Biochemist: The target is a spore coat protein from Jeotgalibacillus: MPQNQTLSTKDALYIEDMLAWNLLAAKKTHHAASACQLPALKAQLEACCQMHSQHYRQLSQFLSGTAQSSTTVQ

The starting antibody Fv, numbered sequentially along each chain, is: VH: QVQLQQSGPRLVRPSQTLSLTCAISGDSSTSELITWSWIRQSPSRGLEWLGRTYFSPELPNDYAVSVKSRITVNPDTSRNQFTLQLNSVTPEDTALYYCARGGSLLLVLPGLFLYWGQGTLVTVSS VL: QSALTQPASVSGSPGQSITISCTGTSSDIGRYNEVSWYQQHPDKAPKVLLYEVSRRRSGVSSRFSGSKSGNTASLTISGLQAEDQADYHCSSSTTGFEYVFGGGTKLTVL

Backbone model:
């Protein structure tokens, strides 16, 4: 099957919302971890923060690889 | 094409608040997906990122730990500008201050500073 | 997290290649591929050359290349020219939602 290199407008809007949501979740769990004094809970909050940060970056890189802007950035 | 125009006082006395404004013009956007930062430069510390705003009530600002207790960045969507407020300054805050546009969140470029203000040399002394 | 470590200075002759290192931690350079390199001439604002470790900004010569391994990023300038004499700064995002710069490297072209 051919690989799809172009996102529809609807798909781009969905991914944009998921980017914002993942970034917000990462920032909230980071803040909660910073205030947490229970070591086991703090570790879980830090792990949650990293998961959302990774998802944010994965989605952002997918958009960079398929987004239509002017010609190439590089 | 984006232009960032800085304004504010160039001399501040110790213990006072340093306040600078960065006005954004051109084909720029202050949407939630573009980040805007304050960066300073001094001979002793080099380039130092201070903080950023997302122009968003949902995404809180980020600040460098070194200044977190003293810094506020205030976005103003209606005036297409953002300000730096740094409280309780000392001579160690003497530096060349820049505002800069970070990269778009959609392009995984949060620290890509393509556009910089003209710079404001702020001296903290009595 | 903390400042990224660069050599204070490097030098080379026209036509040679030089490499500037930038060492951070597993919480910045080692965690993400968000390393950028800036060139700064005297009395000018920094100008981005590379982003995402190795991607050149439009209009930047292919003589500039970037890479990373572990916690260390590298900027390589091949075919040195007099105009390359400048300060060079590396930078990275951190896991703490901060952004950090290296101390800068003064490149002298002899």
């Amino acid at each position: 099957m051919p690989q799809n290199q172009t996102l529809s407008t609807k798909d781009a809007l969905y991914i944009e919302d998921m980017l914002a949501w993942n970034l917000l979740a990462a920032k909230k769990t980071h803040h909660a971890a910073s205030a947490c004094q229970l070591p086991a809970l703090k570790a879980q909050l830090e792990a949650c923060c990293q998961m959302h940060s990774q998802h944010y970056r994965q989605l952002s890189q997918f958009l960079s690889g398929t987004a239509q802007s002017s010609t190439t950035v590089q | 094409q984006v232009q960032l125009q800085q304004s504010g006082p160039r001399l501040v006395r110790p213990s006072q608040t340093l306040s600078l404004t960065c006005a954004i013009s051109g084909d720029s956007s202050t949407s939630e997906l573009i980040t805007w930062s304050w960066i300073r430069q001094s001979p002793s510390r080099g380039l130092e990122w201070l903080g950023r705003t997302y122009f968003s009530p949902e995404l809180p600002n980020d600040y460098a730990v070194s200044v977190k207790s003293r810094i506020t960045v205030n976005p103003d969507t209606s005036r297409n500008q953002f300000t730096l407020q740094l409280n309780s300054v000392t001579p160690e805050d003497t530096a060349l201050y820049y505002c800069a546009r970070g990269g778009s969140l959609l392009l995984v470029l949060p620290g890509l500073f393509l556009y910089w203000g003209q710079g404001t040399l702020v001296t903290v002394s009595s | 997290q903390s400042a990224l470590t660069q050599p204070a200075s490097v030098s080379g002759s026209p036509g040679q290649s030089i490499t500037i290192s930038c060492t951070g931690t597993s919480s910045d350079i080692g965690r993400y591929n968000e390393v950028s390199w800036y060139q700064q001439h005297p009395d000018k604002a920094p100008k981005v050359l590379l982003y995402e470790v190795s991607r050149r900004r439009s209009g930047v010569s292919s003589r500039f290349s970037g890479s990373k391994s572990g916690n260390t990023a590298s900027l390589t300038i091949s075919g040195l020219q007099a105009e390359d004499q400048a300060d060079y700064h590396c930078s990275s995002s951190t896991t703490g939602f901060e952004y950090v710069f290296g101390g800068g490297t003064k490149l002298t072209v002899l």

Structural biologist: Every complex here is a computed model, and every binding outcome is a prediction drawn from it rather than a measurement.

Biochemist: VH Val108 rests against target Ser60 and Gln61. Would VH Val108Lys strengthen the predicted grip?

Structural biologist: No, it weakens the modelled grip, so the parent sequence stays. No reliable binding arrangement emerges. A long, charged side chain may be a poor substitute for compact, nonpolar valine here.

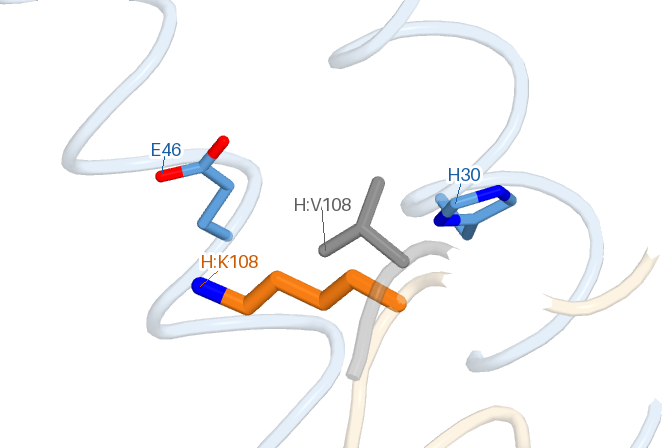
VH Val108Lys near target His30 and Glu46, with the old binder overlaid on the new pose, the old side chain gray, the new one orange and target residues blue. Only one of the repeated predictions is pictured each time, with dashes for its possible hydrogen bonds; the text counts only contacts that most of the models share.

Biochemist: VL Phe97 nestles among target Ala26, Lys27, His30 and Cys49. Is VL Phe97Pro bad news for predicted binding?

Structural biologist: Yes, predicted binding suffers, and the antibody's placement becomes uncertain. Proline probably cannot cover the surface that the aromatic ring does, and it also constrains the loop's backbone.

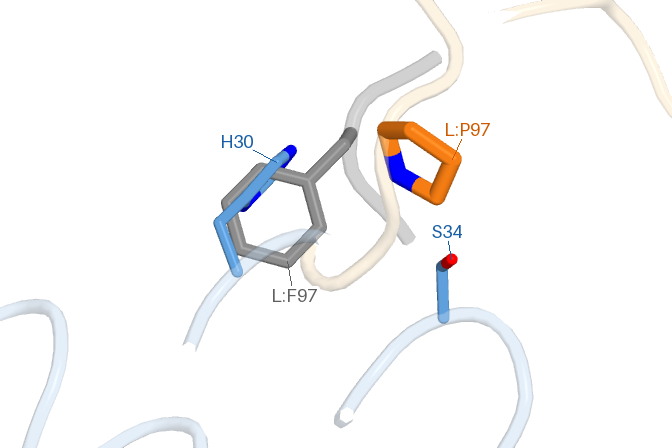
VL Phe97Pro near target His30 and Ser34, with the old binder overlaid on the new pose.

Biochemist: VH Tyr54 grazes target Leu23 and Lys27, and VL Gly96 grazes target His30. Will the modelled target be bound less tightly after VH Tyr54Asp + VL Gly96Ala?

Structural biologist: No, about equally tightly in the prediction, and neither mutation is kept. The aspartate finds no stable contact, while the alanine still just brushes target His30. Both positions seem peripheral in this design.

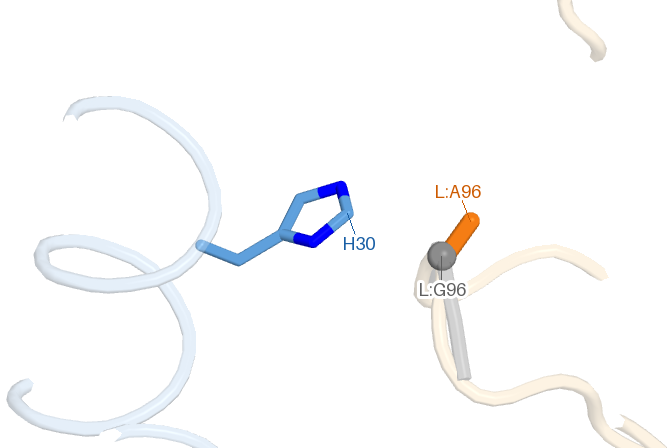
VL Gly96Ala beside target His30.

Biochemist: Back to the valine on target Ser60 and Gln61 and the phenylalanine by target His30. Would VH Val108Arg + VL Phe97Tyr strengthen the computed grip?

Structural biologist: No, the computed grip weakens, with no trustworthy contacts to read. Arginine may repeat lysine's problem with charge and length, so tyrosine cannot be judged separately.

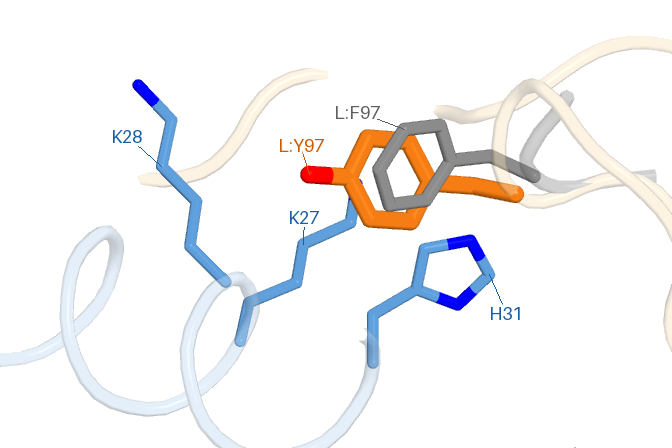
VL Phe97Tyr near target Lys27, Lys28 and His31, with the old binder overlaid on the new pose.

Biochemist: Unlike that valine, VL Asp28 has no consistent target contact. Is VH Val108Lys + VL Asp28Asn bad news in the model?

Structural biologist: Yes, binding is expected to suffer, and the complex is again poorly defined. The lysine is unfavorable alone, and the asparagine evidently does not rescue it.

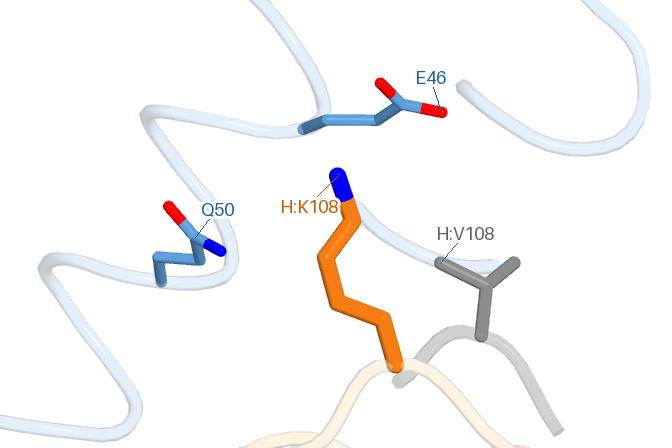
VH Val108Lys near target Glu46 and Gln50, with the old binder overlaid on the new pose.

Biochemist: VH Pro60 leans on target Lys27 and hydrogen-bonds to it through the backbone. Will predicted binding be less tight after VH Pro60Gln?

Structural biologist: Yes, less tight in the model, which settles on no dependable orientation. Proline's rigidity may hold CDR-H2 in the shape that presents that backbone to the lysine.

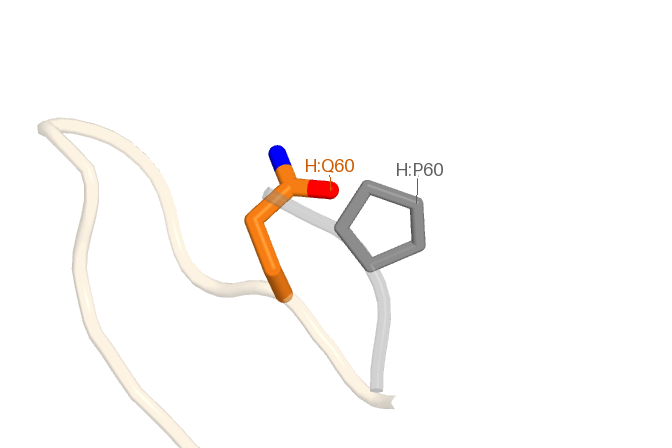
VH Pro60Gln, with the old binder overlaid on the new pose and no target residue close enough to draw.

Biochemist: VL Tyr32 lies against target Arg57, and VL Glu34 forms a salt bridge with it. Would VL Tyr32Asn + VL Glu34Gln strengthen the modelled grip?

Structural biologist: No, it is predicted to weaken, so the starting design remains the parent sequence. The new contacts are uncertain. Removing both a ring and a negative charge probably leaves that arginine poorly partnered, though their shares are unknown.

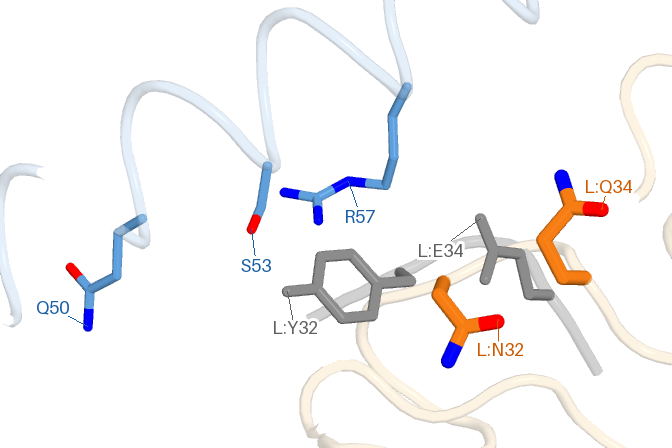
VL Tyr32Asn + VL Glu34Gln near target Gln50, Ser53 and Arg57.

Biochemist: VH Glu32 has no lasting target contact, and VH Tyr54 only skims target Leu23 and Lys27. Is VH Glu32Arg + VH Tyr54Gln bad news for predicted binding?

Structural biologist: No, good news: predicted binding rises, and both mutations enter the parent sequence. VH Arg32 forms a salt bridge with target Asp17, VH Gln54 hydrogen-bonds to target Lys27, and VH Ser31 gains a hydrogen bond to target Glu16. A positive charge plausibly suits this acidic patch better than a negative one, but the round isolates neither mutation.

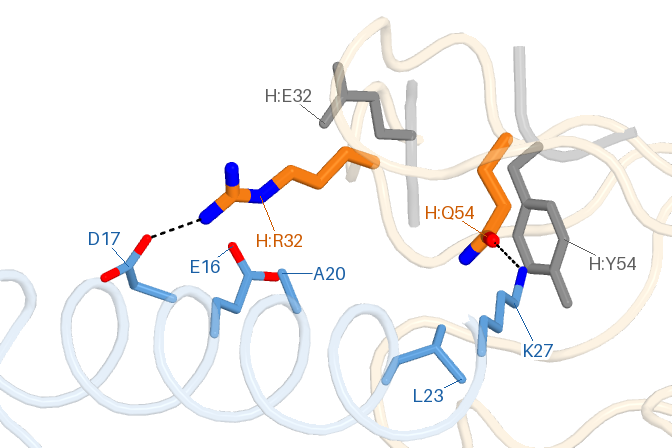
VH Glu32Arg + VH Tyr54Gln with target Glu16, Asp17, Ala20, Leu23 and Lys27.

Biochemist: VH Leu106 now touches target Ala67, while VL Phe97 keeps its patch around target His30. Will the modelled target be held less tightly after VH Leu106Tyr + VL Phe97Gln?

Structural biologist: Yes, far less tightly by prediction, and no convincing placement remains. Trading the phenyl ring for a polar amide probably sacrifices packing, and the bulkier tyrosine may add its own cost.

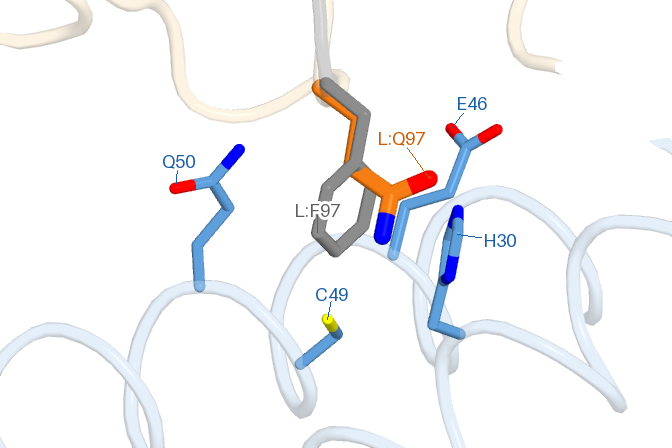
VL Phe97Gln near target His30, Glu46, Cys49 and Gln50, with the old binder overlaid on the new pose.

Biochemist: VH Gln54 hydrogen-bonds to target Lys27, and VH Phe113 has no regular target partner. Would VH Gln54Tyr + VH Phe113Leu strengthen the predicted grip?

Structural biologist: Yes, predicted binding strengthens, and this becomes the parent sequence. The restored tyrosine settles against target Leu23 and Lys27, while VH Leu113 has no regular partner either. VH Arg32 adds a backbone hydrogen bond to target Glu16 and VH Pro110 meets target Tyr56, although VH Leu33 leaves target Glu16. The new leucine may act indirectly by reshaping CDR-H3, but it is not tested alone.

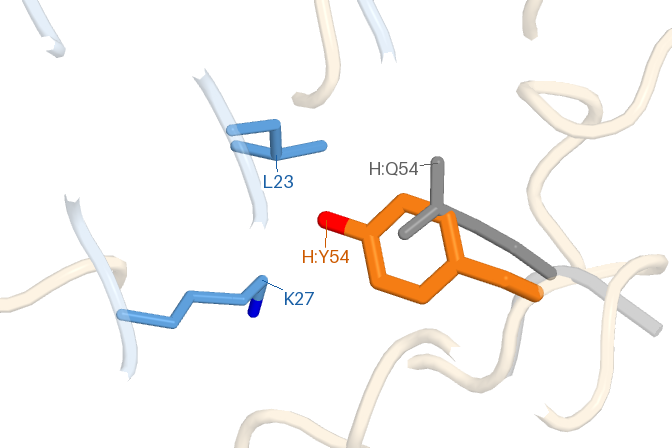
VH Gln54Tyr beside target Leu23 and Lys27.

Biochemist: VL Phe97 still covers target Ala26, Lys27, His30 and Cys49. Is VL Phe97Leu bad news in the model?

Structural biologist: Yes, computed binding suffers. Leucine keeps target Lys27 and His30 but misses Ala26 and Cys49. VL Thr95 picks up target Gln50, while VH Arg32 loses its backbone bond. Hydrophobicity alone seems insufficient, and the patch probably needs the ring's breadth.

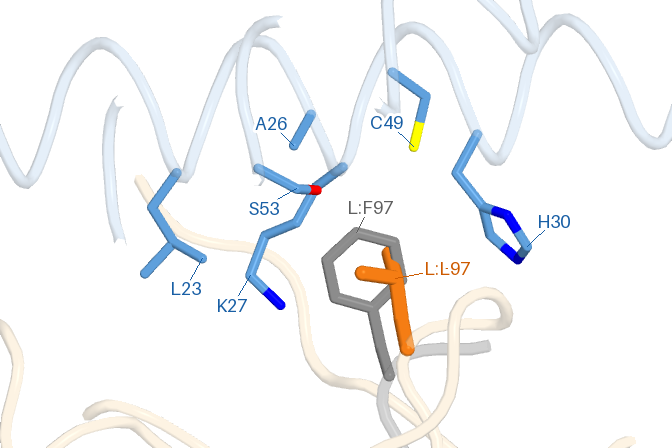
VL Phe97Leu among target Ala26, Lys27, His30 and Cys49.

Biochemist: VH Val108 now contacts target Leu19, and its backbone hydrogen-bonds to target Tyr56. Will predicted binding be less tight after VH Val108Ile?

Structural biologist: No, about equally tight in the model, and valine stays. Isoleucine makes only glancing contact with target Tyr56 and Ser60, so the contacts do not explain the tie. Its similar branched, nonpolar shape may be why it is tolerated.

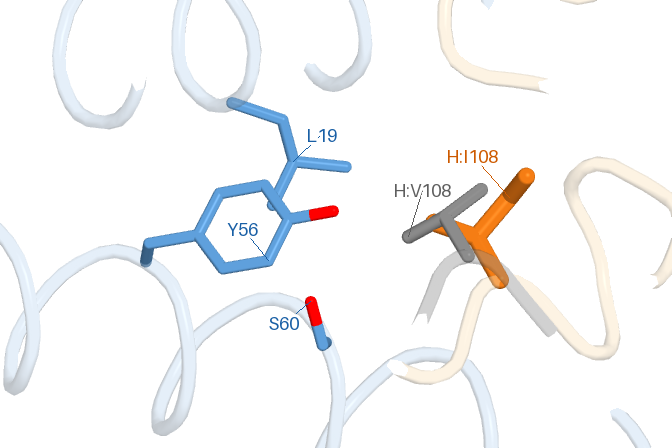
VH Val108Ile near target Leu19, Tyr56 and Ser60.

Biochemist: VH Leu109 brushes target Ser60, and VL Arg55 brushes target Ser64 and Gly65. Would VH Leu109Asp + VL Arg55His strengthen the computed grip?

Structural biologist: No, the computed grip weakens. Neither new residue holds a target contact. VH Leu33 and Leu106 gain packing, but VH Leu105 leaves target Glu16, and VH Arg32 and Val108 lose their backbone bonds. A charge in this greasy CDR-H3 may rearrange it, though the histidine could also matter.

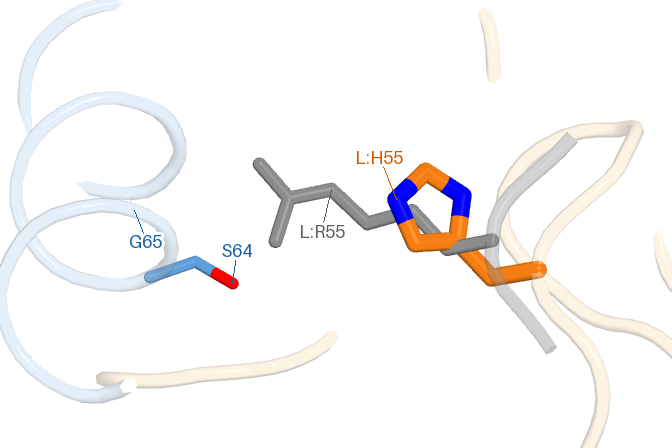
VL Arg55His near target Ser64 and Gly65.

Biochemist: VH Ser31 hydrogen-bonds to target Glu16, and VL Glu34 both packs and pairs charges with target Arg57. Is VH Ser31Asp + VL Glu34Tyr bad news for predicted binding?

Structural biologist: Yes, predicted binding suffers badly. Tyrosine still touches the arginine but cannot form the salt bridge, and aspartate loses the hydrogen bond, perhaps repelled by target Glu16. Other contacts reshuffle, with VL Tyr32 losing its bond to target Gln50. Both mutations plausibly spoil the charge match.

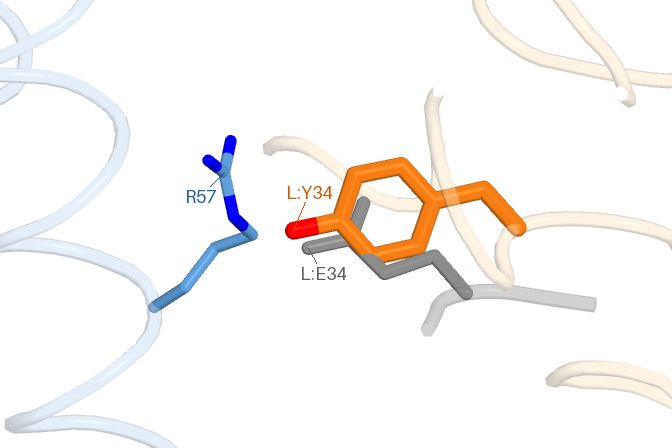
VL Glu34Tyr beside target Arg57.

Biochemist: Take that same glutamate, bridged to target Arg57. Will the modelled target be bound less tightly after VL Glu34Asp?

Structural biologist: No, more tightly by prediction, and the mutation joins the parent sequence. Aspartate preserves the packing and the salt bridge. VH Leu109 gains contact with target Ser60, VH Pro110 with target Arg57, and VL Glu52 with target Gln61. The same charge on a shorter side chain probably lets neighboring loops sit closer.

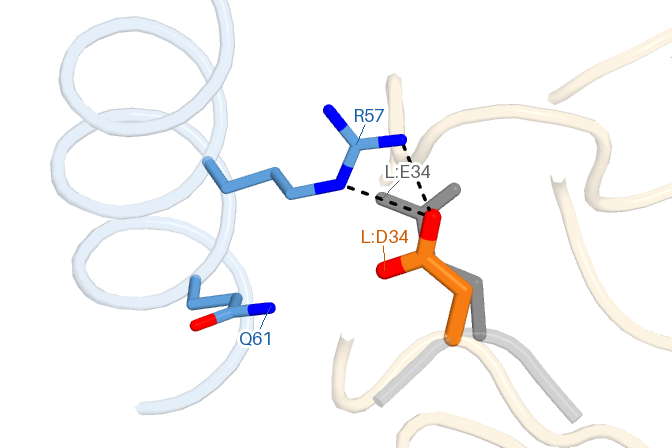
VL Glu34Asp with target Arg57 and Gln61.

Biochemist: VH Leu59 sits on target Leu23 and Leu24, and VH Leu109 now lies along target Ser60, Gln61 and Ser64. Would VH Leu59Arg + VH Leu109Ile strengthen the predicted grip?

Structural biologist: No, the predicted grip weakens sharply. Arginine retains only target Leu23, and isoleucine scarcely reaches target Ser60. VH Tyr54 loses target Lys27, though VL Thr95 gains target Gln50. Charge on a nonpolar patch and branching nearer the backbone could each disrupt the fit.

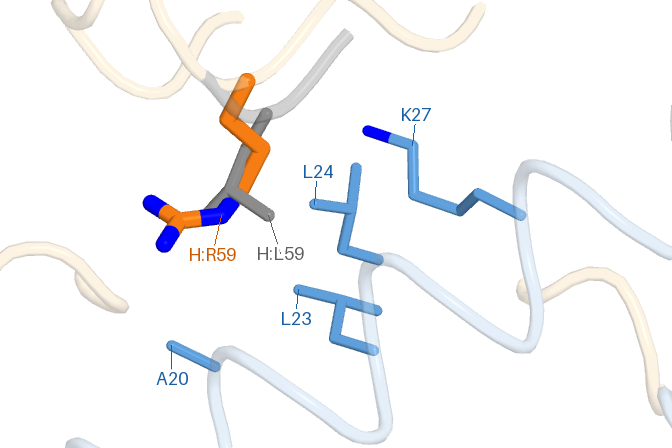
VH Leu59Arg near target Ala20, Leu23, Leu24 and Lys27.

Biochemist: VL Tyr32 hydrogen-bonds to target Gln50 and rests on Arg57, while VL Asn33 skims target Gln61. Is VL Tyr32Arg + VL Asn33Thr bad news in the model?

Structural biologist: Yes, modelled binding suffers greatly. The new arginine finds no steady partner, and threonine only grazes target Arg57. The antibody shifts, with VH Leu109 reaching target Tyr56 but VH Tyr54, Leu106 and Val108 each losing a contact. Replacing a ring with a positive charge beside target Arg57 is a plausible cause, although the threonine may contribute.

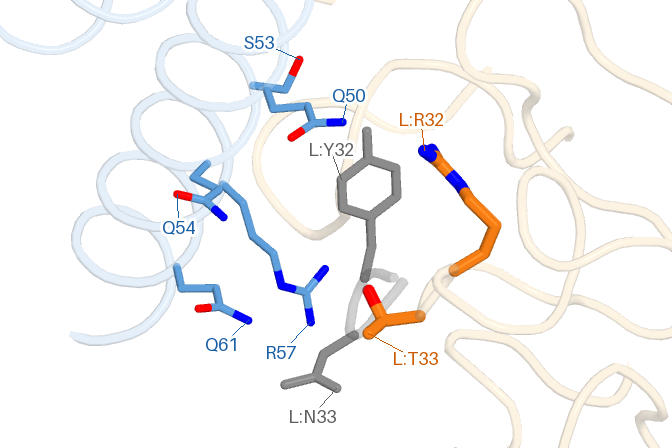
VL Tyr32Arg + VL Asn33Thr near target Gln50, Arg57 and Gln61.

Biochemist: Which design comes out best overall?

Structural biologist: The one carrying VH Glu32Arg + VH Phe113Leu + VL Glu34Asp, with VH Tyr54 restored. It is predicted to bind far better than the start, with moderate confidence in its interface: VH: QVQLQQSGPRLVRPSQTLSLTCAISGDSSTSRLITWSWIRQSPSRGLEWLGRTYFSPELPNDYAVSVKSRITVNPDTSRNQFTLQLNSVTPEDTALYYCARGGSLLLVLPGLLLYWGQGTLVTVSS VL: QSALTQPASVSGSPGQSITISCTGTSSDIGRYNDVSWYQQHPDKAPKVLLYEVSRRRSGVSSRFSGSKSGNTASLTISGLQAEDQADYHCSSSTTGFEYVFGGGTKLTVL

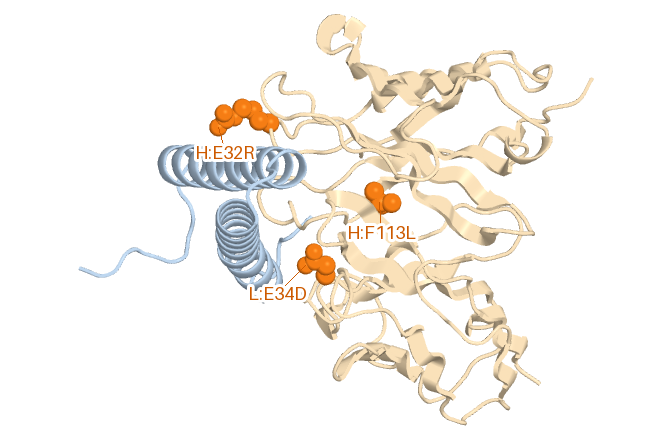
The whole final complex, with the target pale blue, the binder pale orange and side chains that differ from the start as orange spheres.

Biochemist: So what does this target want from a binder?

Structural biologist: The predictions favor matched charges and closely fitted packing along its helices. They favor arginine at VH 32 facing target Glu16 and Asp17, with a neutral hydrogen-bonding serine at VH 31. Target Arg57 is best served by a short acid at VL 34 and a tyrosine at VL 32.

For packing, they favor phenylalanine at VL 97 against target Ala26, Lys27, His30 and Cys49, and leucine at VH 59 on target Leu23 and Leu24. VH Pro60, Asp62 and the more tolerant Tyr54 surround target Lys27. CDR-H3 fares best nonpolar, with valine or isoleucine at VH 108 and leucines at VH 106, 109 and 113.

Single mutations argue against lysine at VH 108, glutamine at VH 60 and losing the aromatic ring at VL 97. Less directly, paired mutations suggest avoiding charges at VH 59 and 109, an acid beside target Glu16, and a lost acid or added positive charge beside target Arg57.